The target is an HNH homing endonuclease from the Staphylococcus phage Twort, and the sequence used may be only one domain of it. Homing endonucleases are enzymes that cut DNA at specific sites. The binder is a minibinder of 64 residues.

Target sequence: MNYKYLIKLVEKGIAKEIEGDGYKNYYVTKNGRVYSCSKKKGNSKVTKLTPQKNNKGYLRIQINGRSKLLHRLVALYFVPNINNYETVDHIDGNKLNNNHTNLQWCTNLENMRNARKNGLFKDTPLRKLSNKEVVDIRHRYKNEDITHHELADEYNVSRATIGAIIRRQLYKNIQ

Starting binder sequence: PPDIEKYTPEQRALYERLMALVRAGRPDEAFELWVKNALRDPAIADGFIFLLDEFAEAERRRRQ

Computed backbone of the complex, before any changes:
Amino acid sequence: MNYKYLIKLVEKGIAKEIEGDGYKNYYVTKNGRVYSCSKKKGNSKVTKLTPQKNNKGYLRIQINGRSKLLHRLVALYFVPNINNYETVDHIDGNKLNNNHTNLQWCTNLENMRNARKNGLFKDTPLRKLSNKEVVDIRHRYKNEDITHHELADEYNVSRATIGAIIRRQLYKNIQ
Amino acid sequence: PPDIEKYTPEQRALYERLMALVRAGRPDEAFELWVKNALRDPAIADGFIFLLDEFAEAERRRRQ
Repeated sequence: MNYKYLIKLVEKGIAKEIEGDGYKNYYVTKNGRVYSCSKKKGNSKVTKLTPQKNNKGYLRIQINGRSKLLHRLVALYFVPNINNYETVDHIDGNKLNNNHTNLQWCTNLENMRNARKNGLFKDTPLRKLSNKEVVDIRHRYKNEDITHHELADEYNVSRATIGAIIRRQLYKNIQ
Repeated sequence: PPDIEKYTPEQRALYERLMALVRAGRPDEAFELWVKNALRDPAIADGFIFLLDEFAEAERRRRQ
């Protein structure tokens, strides 16, 4: 990839510059590629970023010390959200397939139904949170661009429970 | 080259046209043809995106 072609992809709507402080010169494509652009001796250098899988099988990308879920990043720019839904689902159940055509905005209930259909939910029972999960929730909220609602979906608890965990109103004895 | 079992004859013919332009030293024309088809066909946008690296490399060589 070079800068001339990347800018043309942006002009045609195949790629988009990621919005927000600390994301300047980062780009995402419709098929879930992420590029950084930097100047080197007056030239723009384009580098492809490599996603990493989290413990739930979702791909994430590190941008200036912040972690972003790749499927949400793609959906934010390339999947219409007419109904203002809070969650993004993989239509084929493959969490590695972050093509915009494989992504849909949905309610928490629809996401759980689709996961059950694809067998993704069999091994994720509703439960009390473990110490590790509480620590992970607090760390991820601080270091990822993730909402209380998204964390509630991932851990199968209410938004109020996530809020209470972050504010240390629940699990007060866990660091 | 693209997996023959994944693509239609028309999509495979497009791959051959794109590569013919690259071999002819015309990578910018290959890129524009790719973009035109990728806007209309998600399978091209996803399946042939690796060609953008080949177009960029061919453009760099042509400038030398």

The site centers on a target helix carrying K4, Y5, K8, L9 and K12. Around it lie the strand residues T29, R33, Y35 and K48 and the loop residues M1, N2, I14, N31, N99, H100 and T101. It is a greasy surface ringed by positive charge. In the starting design, the binder's helices 2 and 3 did the work. F31 sat against Y5, K8 and L9, with V35 and L39 reaching K12. I49 lay on N31 and R33, and L52 on M1 and L9. Among the acids, D28 and E59 formed salt bridges with K4, and D53 formed one with R33.

Every structure and every binding outcome on this page was computed; none was measured. Each candidate was built on the incumbent, the best design so far.

### Candidate 1: W34Y

Binding with W34Y was predicted to worsen, so the incumbent stayed. W34, on the binder's helix 2, had only grazed the target's L9 and I14, and Y34 made no lasting contact. The smaller, more polar ring probably covered less of that greasy patch, but so light a contact explains little of the result.

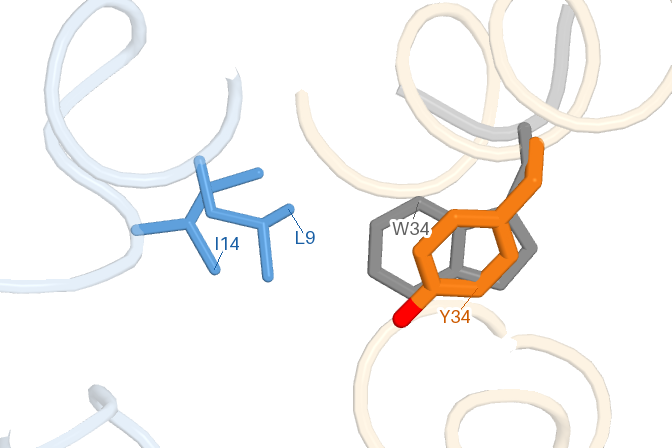
Close-up of W34Y near target residues L9 and I14, with the old side chain in gray, the new one in orange and the target in blue. Dashes in these pictures mark polar contacts in a single prediction; a bond that most other predictions lack is treated as absent in the text.

### Candidate 2: R63E

The R63E variant of the binder was predicted to lose affinity, and the substitution was dropped. R63, near the end of helix 3, sat close to the target's K4, positive beside positive. Reversing its charge might have been expected to help, yet E63 formed no lasting contact with K4 or anything else on the target. The contacts do not explain the loss.

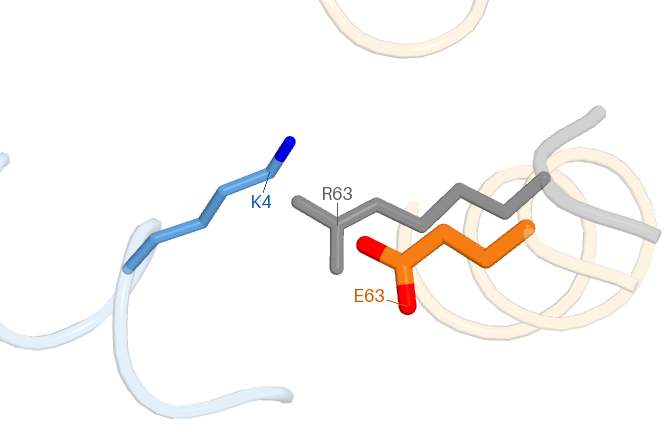
Close-up of R63E beside target residue K4.

### Candidate 3: F31W

F31W likely disfavored complex formation, and by a large margin in the predictions. The incumbent kept F31, which sits mid-helix 2 against the target's Y5, K8 and L9. With tryptophan there, the model no longer settled on a dependable placement, so the new contacts cannot be read. The larger ring may simply not fit the space that phenylalanine filled.

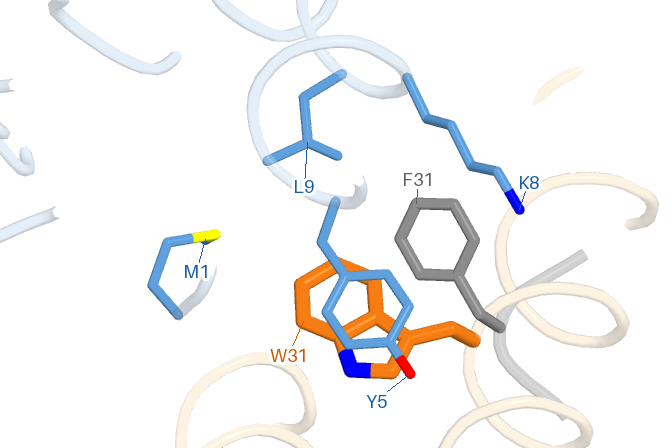
Close-up of F31W, with target residues M1, Y5, K8 and L9.

### Candidate 4: K6N + I49S + F50Y + F55H

For the mutant K6N + I49S + F50Y + F55H, target binding was predicted to be greatly diminished, and none of the four was kept. The binder shifted on the target. On helix 3, I49 had rested on N31 and R33, while S49 only grazed M1 and Y35. F55 had covered Y5, but H55 reached nothing, and neither did N6 or Y50. New salt bridges from the binder's E32 to K12 and D46 to R33 did not make up for this. Loss of greasy surface is a likely factor, though the four substitutions cannot be separated here.

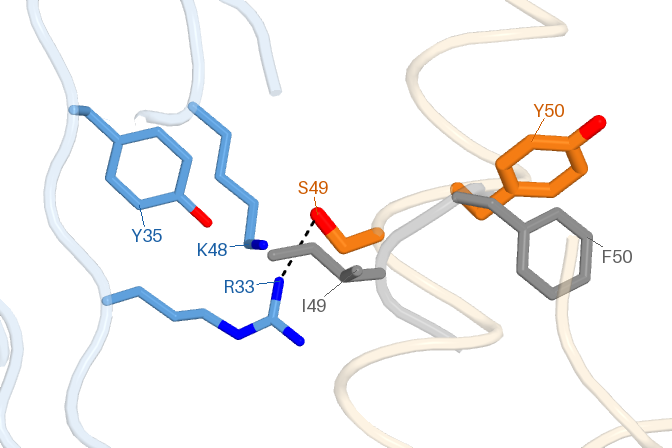
Close-up of I49S and F50Y near target residues R33, Y35 and K48, with the old binder laid onto the new pose.

### Candidate 5: E32K

Scoring E32K suggested much poorer predicted binding to the target, and the incumbent was unchanged. E32, on helix 2, had lightly touched the target's K8. K32 held no contact, and the hydrogen bond from the binder's D46 to N99 was lost as well. A likely reason is charge: a lysine here adds a positive group to a side of the target already rich in lysines.

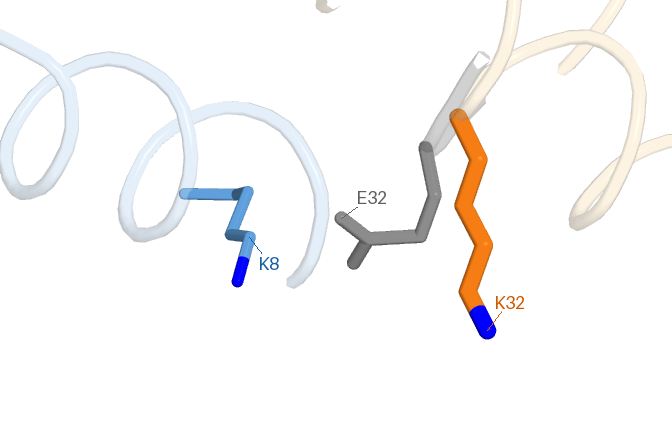
Close-up of E32K beside target residue K8.

### Candidate 6: F31L + E32D + L39P + I49Y

Binding with F31L + E32D + L39P + I49Y was predicted to worsen greatly, and all four were discarded. The model gave no dependable placement, so only the old contacts can be discussed. F31 had covered Y5, K8 and L9; L39, in the loop after helix 2, had touched K12 and I14; I49 had lain on N31 and R33. Three greasy contacts were altered at once, which may be why the fit failed, but no single substitution can be blamed.

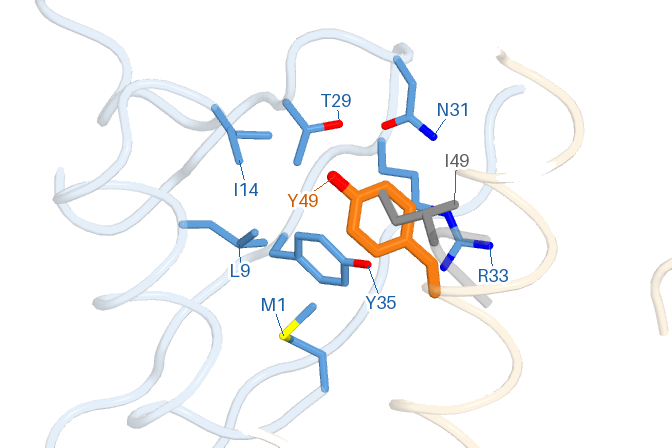
Close-up of I49Y, with target residues M1, L9, I14, T29, N31, R33 and Y35.

### Candidate 7: F55H

The F55H variant of the binder was predicted to gain affinity, a plain improvement, and it became the new incumbent. F55, on helix 3, had rested on the target's Y5, whereas H55 only brushed N2. The gains lay elsewhere: the binder's P27 and D28 came to rest against Y5, and W34 against I14. In exchange, D46 lost its hydrogen bond to N99, L52 its contact with L9 and A56 its contact with N2. The benefit thus seems to come from helix 2 settling around Y5 rather than from the histidine's own contacts.

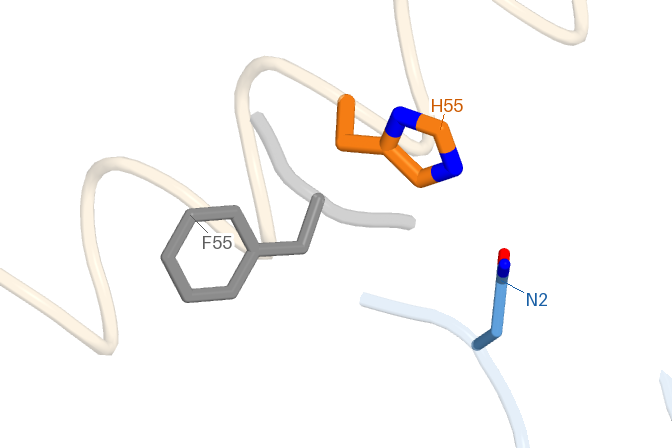
Close-up of F55H near target residue N2, with the old binder laid onto the new pose.

### Candidate 8: P27W + D28L + F31Q + P42T

P27W + D28L + F31Q + P42T likely disfavored complex formation, with a large predicted drop, and the F55H design remained the incumbent. No dependable placement emerged. In the incumbent, D28 bridged to K4 and hydrogen-bonded Y5 through both side chain and backbone, P27 and F31 covered Y5, and P42 touched H100 and T101. Leucine cannot form the salt bridge to K4, and glutamine is a polar stand-in for an aromatic ring. Either could have hurt, but the group does not say which did.

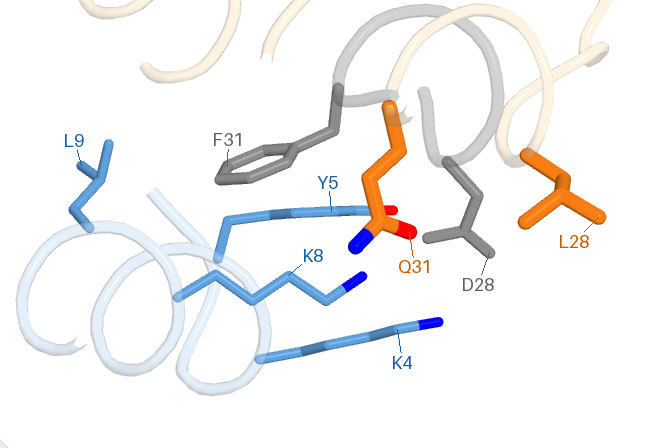
Close-up of D28L and F31Q near target residues K4, Y5, K8 and L9, with the variant laid onto the earlier design's pose.

### Candidate 9: I49E

For the mutant I49E, target binding was predicted to be preserved, about level with the incumbent, so the substitution was not carried forward. I49 had rested on N31 and R33. E49 formed a salt bridge with R33, hydrogen-bonded Y35 and touched M1. The binder shifted, however, and P27 left Y5 while W34 left L9 and I14. The new charged contacts were probably offset by the greasy ones given up.

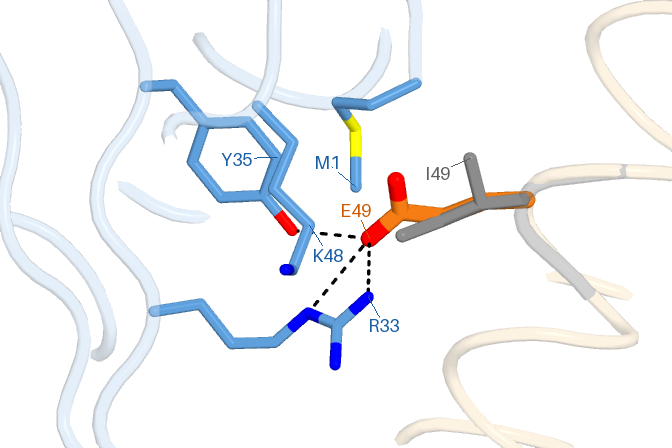
Close-up of I49E near target residues M1, R33, Y35 and K48, with the old binder laid onto the new pose.

### Candidate 10: D28F + W34V + D46H + I49Y

Scoring D28F + W34V + D46H + I49Y suggested far poorer predicted binding to the target, and the incumbent stood. Again no dependable placement was found. At stake were D28's salt bridge with K4, W34's contact with L9 and I14, the hydrogen bond from D46 to N31, and I49's contact with N31 and R33. The loss of two acids facing a basic target may have contributed, though the substitutions were never separated.

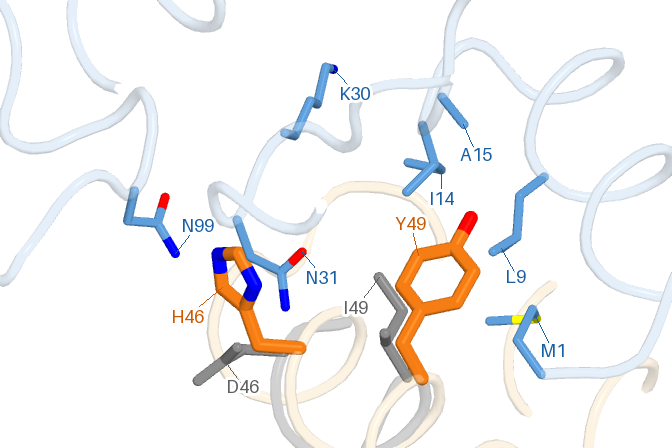
Close-up of D46H and I49Y near target residues M1, L9, I14, A15, K30, N31 and N99, with the variant laid onto the earlier design's pose.

### Candidate 11: I4L + M19Q + W34Y + A38G

Binding with I4L + M19Q + W34Y + A38G was predicted to improve plainly, and all four joined F55H in the new incumbent. Positions 4, 19 and 38 touched nothing on the target before or after. W34 had rested on L9 and I14, and Y34 only grazed them. I49 gained a contact with T29. These contacts do not account for the gain, and no one substitution can be credited. W34Y had looked worse alone, but in the original design with F55.

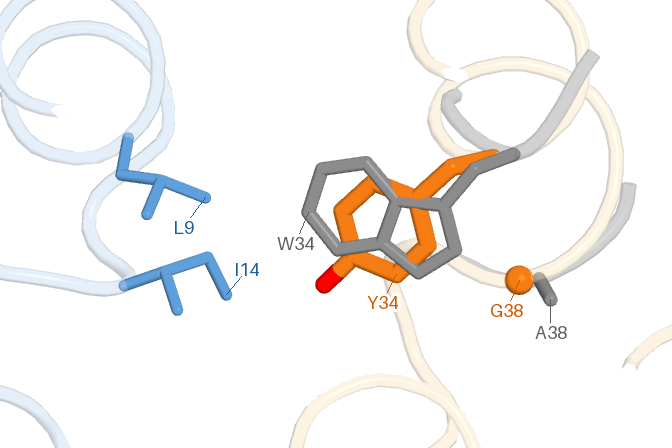
Close-up of W34Y and A38G near target residues L9 and I14.

### Candidate 12: P27W + L39D + L52F + A56V

The P27W + L39D + L52F + A56V variant of the binder was predicted to lose much affinity, and the incumbent stayed. W27 still rested on Y5. F52 touched Y5, L6, L9 and Y35, and V56 reached N2 and V46. But D39 lost the contact L39 had made with K12 and I14, and D28 lost both hydrogen bonds to Y5. The larger side chains on helix 3 may have pushed other contacts out of place; the group leaves that open.

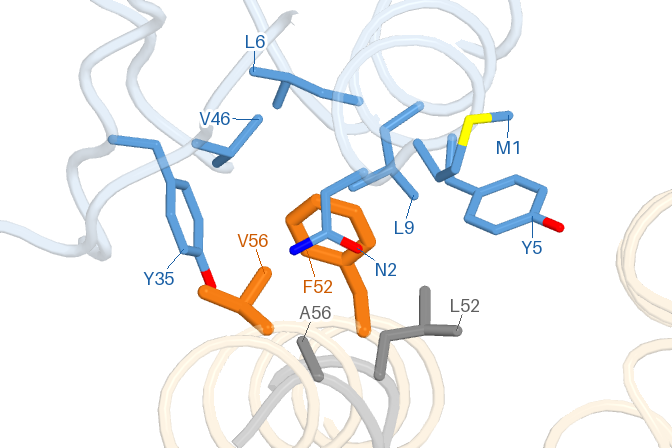
Close-up of L52F and A56V, with target residues M1, N2, Y5, L6, L9, Y35 and V46.

### Candidate 13: V35P

V35P likely disfavored complex formation, again by a large predicted margin, and V35 was retained. This helix 2 valine had rested on the target's K12, and P35 touched nothing. D28 gained a salt bridge with K8 but lost its hydrogen bonds to and contact with Y5. Proline fits poorly inside a helix, so a disturbed helix 2 is the likeliest cause.

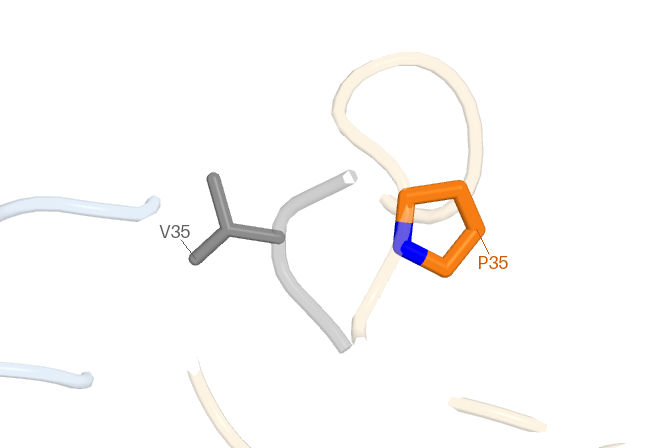
Close-up of V35P, with the old binder laid onto the new pose and no target residue close enough to be drawn.

### Candidate 14: L52I

For the mutant L52I, target binding was predicted to be greatly diminished, and L52 was kept. On helix 3, leucine and isoleucine alike rested on M1 and Y5. The variant even gained a salt bridge from the binder's E32 to K8 and a contact between I49 and R33. The two side chains have the same size and greasiness but a different shape, and the contacts do not explain so large a drop.

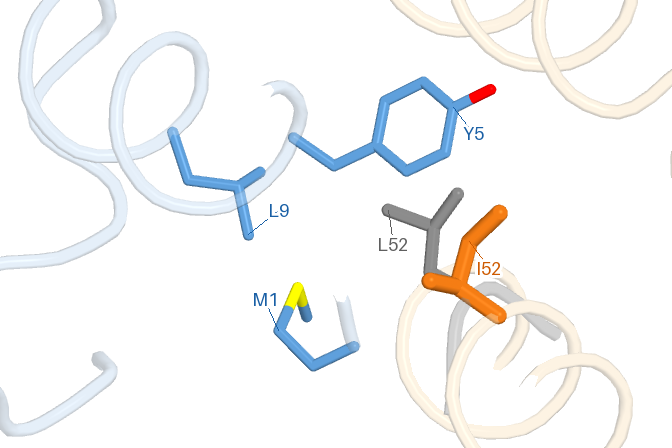
Close-up of L52I near target residues M1, Y5 and L9.

### Candidate 15: D28Q + V35E + D46N + I49Y

Scoring D28Q + V35E + D46N + I49Y suggested far poorer predicted binding to the target, so nothing was carried forward. The model lost a dependable placement. D28Q and D46N each removed a negative charge, the first from the salt bridge with K4. V35 had rested on K12, and I49 on T29 and N31. Weaker attraction to the basic surface is a plausible part of the loss, but the four remain entangled.

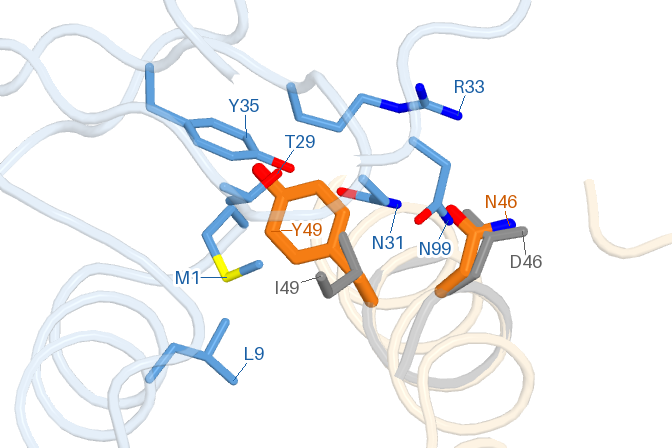
Close-up of D46N and I49Y near target residues M1, L9, T29, N31, R33, Y35 and N99, with the variant laid onto the earlier design's pose.

### Candidate 16: P27I + L39Y + D53W + A56Q

Binding with P27I + L39Y + D53W + A56Q was predicted to worsen greatly, and the incumbent was unchanged. No dependable placement was found. D53, on helix 3, had formed a salt bridge with K48 and hydrogen bonds to Y35 and the backbone of M1. Tryptophan cannot replace that negative charge, and its bulk may also have been hard to fit. The other three substitutions also altered contact positions, so the blame is shared.

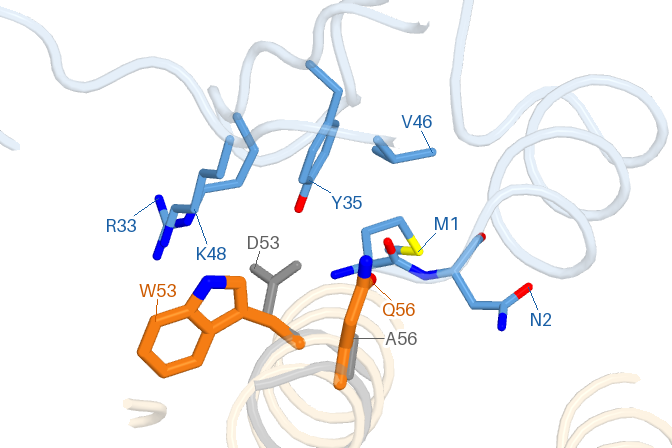
Close-up of D53W and A56Q near target residues M1, N2, R33, Y35, V46 and K48, with the variant laid onto the earlier design's pose.

### Candidate 17: I49T

The I49T variant of the binder was predicted to lose much affinity, and I49 stayed. Isoleucine had rested on T29 and N31, while T49 only grazed M1 and R33. D46 gained a salt bridge with R33 but no longer rested on N31, and P42 lost H100. Threonine is smaller and more polar, so it probably filled the greasy contact less well, without the charge that E49 had offered R33.

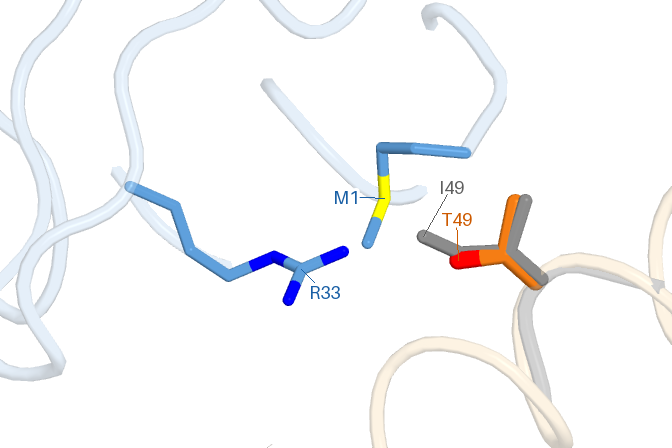
Close-up of I49T near target residues M1 and R33, with the old binder laid onto the new pose.

### Candidate 18: D46L

D46L likely disfavored complex formation, with a large predicted loss, and D46 was kept. This helix 3 acid had hydrogen-bonded N31 and rested against it. With leucine the model found no dependable placement. Leucine's side chain cannot hydrogen-bond, which probably left the polar N31 without its partner.

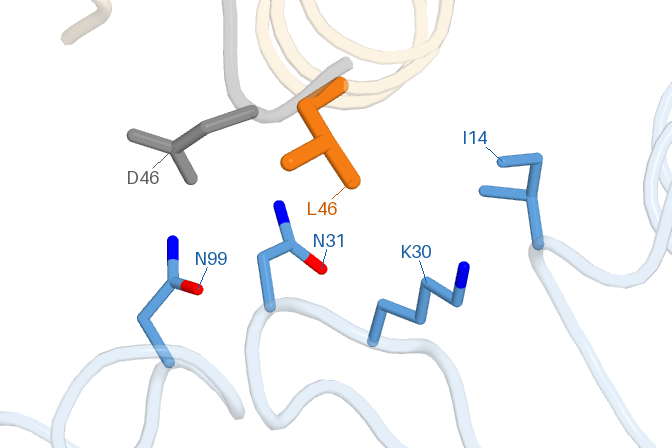
Close-up of D46L near target residues I14, K30, N31 and N99.

### The final design

The best design was the incumbent set by candidate 11, carrying I4L, M19Q, W34Y, A38G and F55H. It was predicted to bind far better than the start.

Final binder sequence: PPDLEKYTPEQRALYERLQALVRAGRPDEAFELYVKNGLRDPAIADGFIFLLDEHAEAERRRRQ

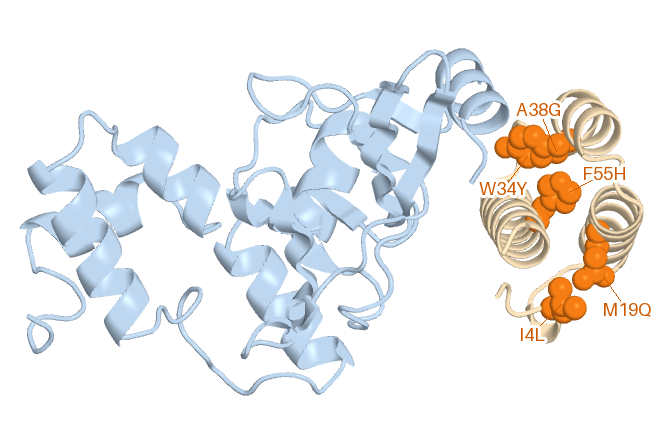
The whole final complex, with the target in pale blue, the binder in pale orange and the side chains that differ from the start as orange spheres.

### What this target wants from a binder

The predictions favor a greasy face on helix 2 and the loop after it. F31 should stay phenylalanine: tryptophan failed alone, and leucine and glutamine failed in groups. V35 suits K12, and proline there was costly. L39 covers K12 and I14, though it was changed only in groups.

They also favor acids facing the basic and polar parts of the target. D28 serves K4 and Y5, D46 serves N31, and D53 serves K48, Y35 and M1. Only D46 was tested alone, as leucine, so the case for the other two rests on their contacts and on failed groups. A positive charge at position 32, near K8, is best avoided, and R63 did better than glutamate for no clear reason.

On helix 3, L52 is best left as leucine, since even isoleucine was predicted to be far worse. Position 49 favors isoleucine, tolerates glutamate opposite R33, and did poorly with threonine. Tyrosine there appeared only in groups that failed. P27, P42 and A56 make smaller contacts, and every group that changed them lost ground.

Position 55 favored histidine over phenylalanine when changed alone, seemingly by letting neighbors settle on Y5. Position 34 remains open: tyrosine looked worse alone in the starting design but belonged to the group that improved the later one.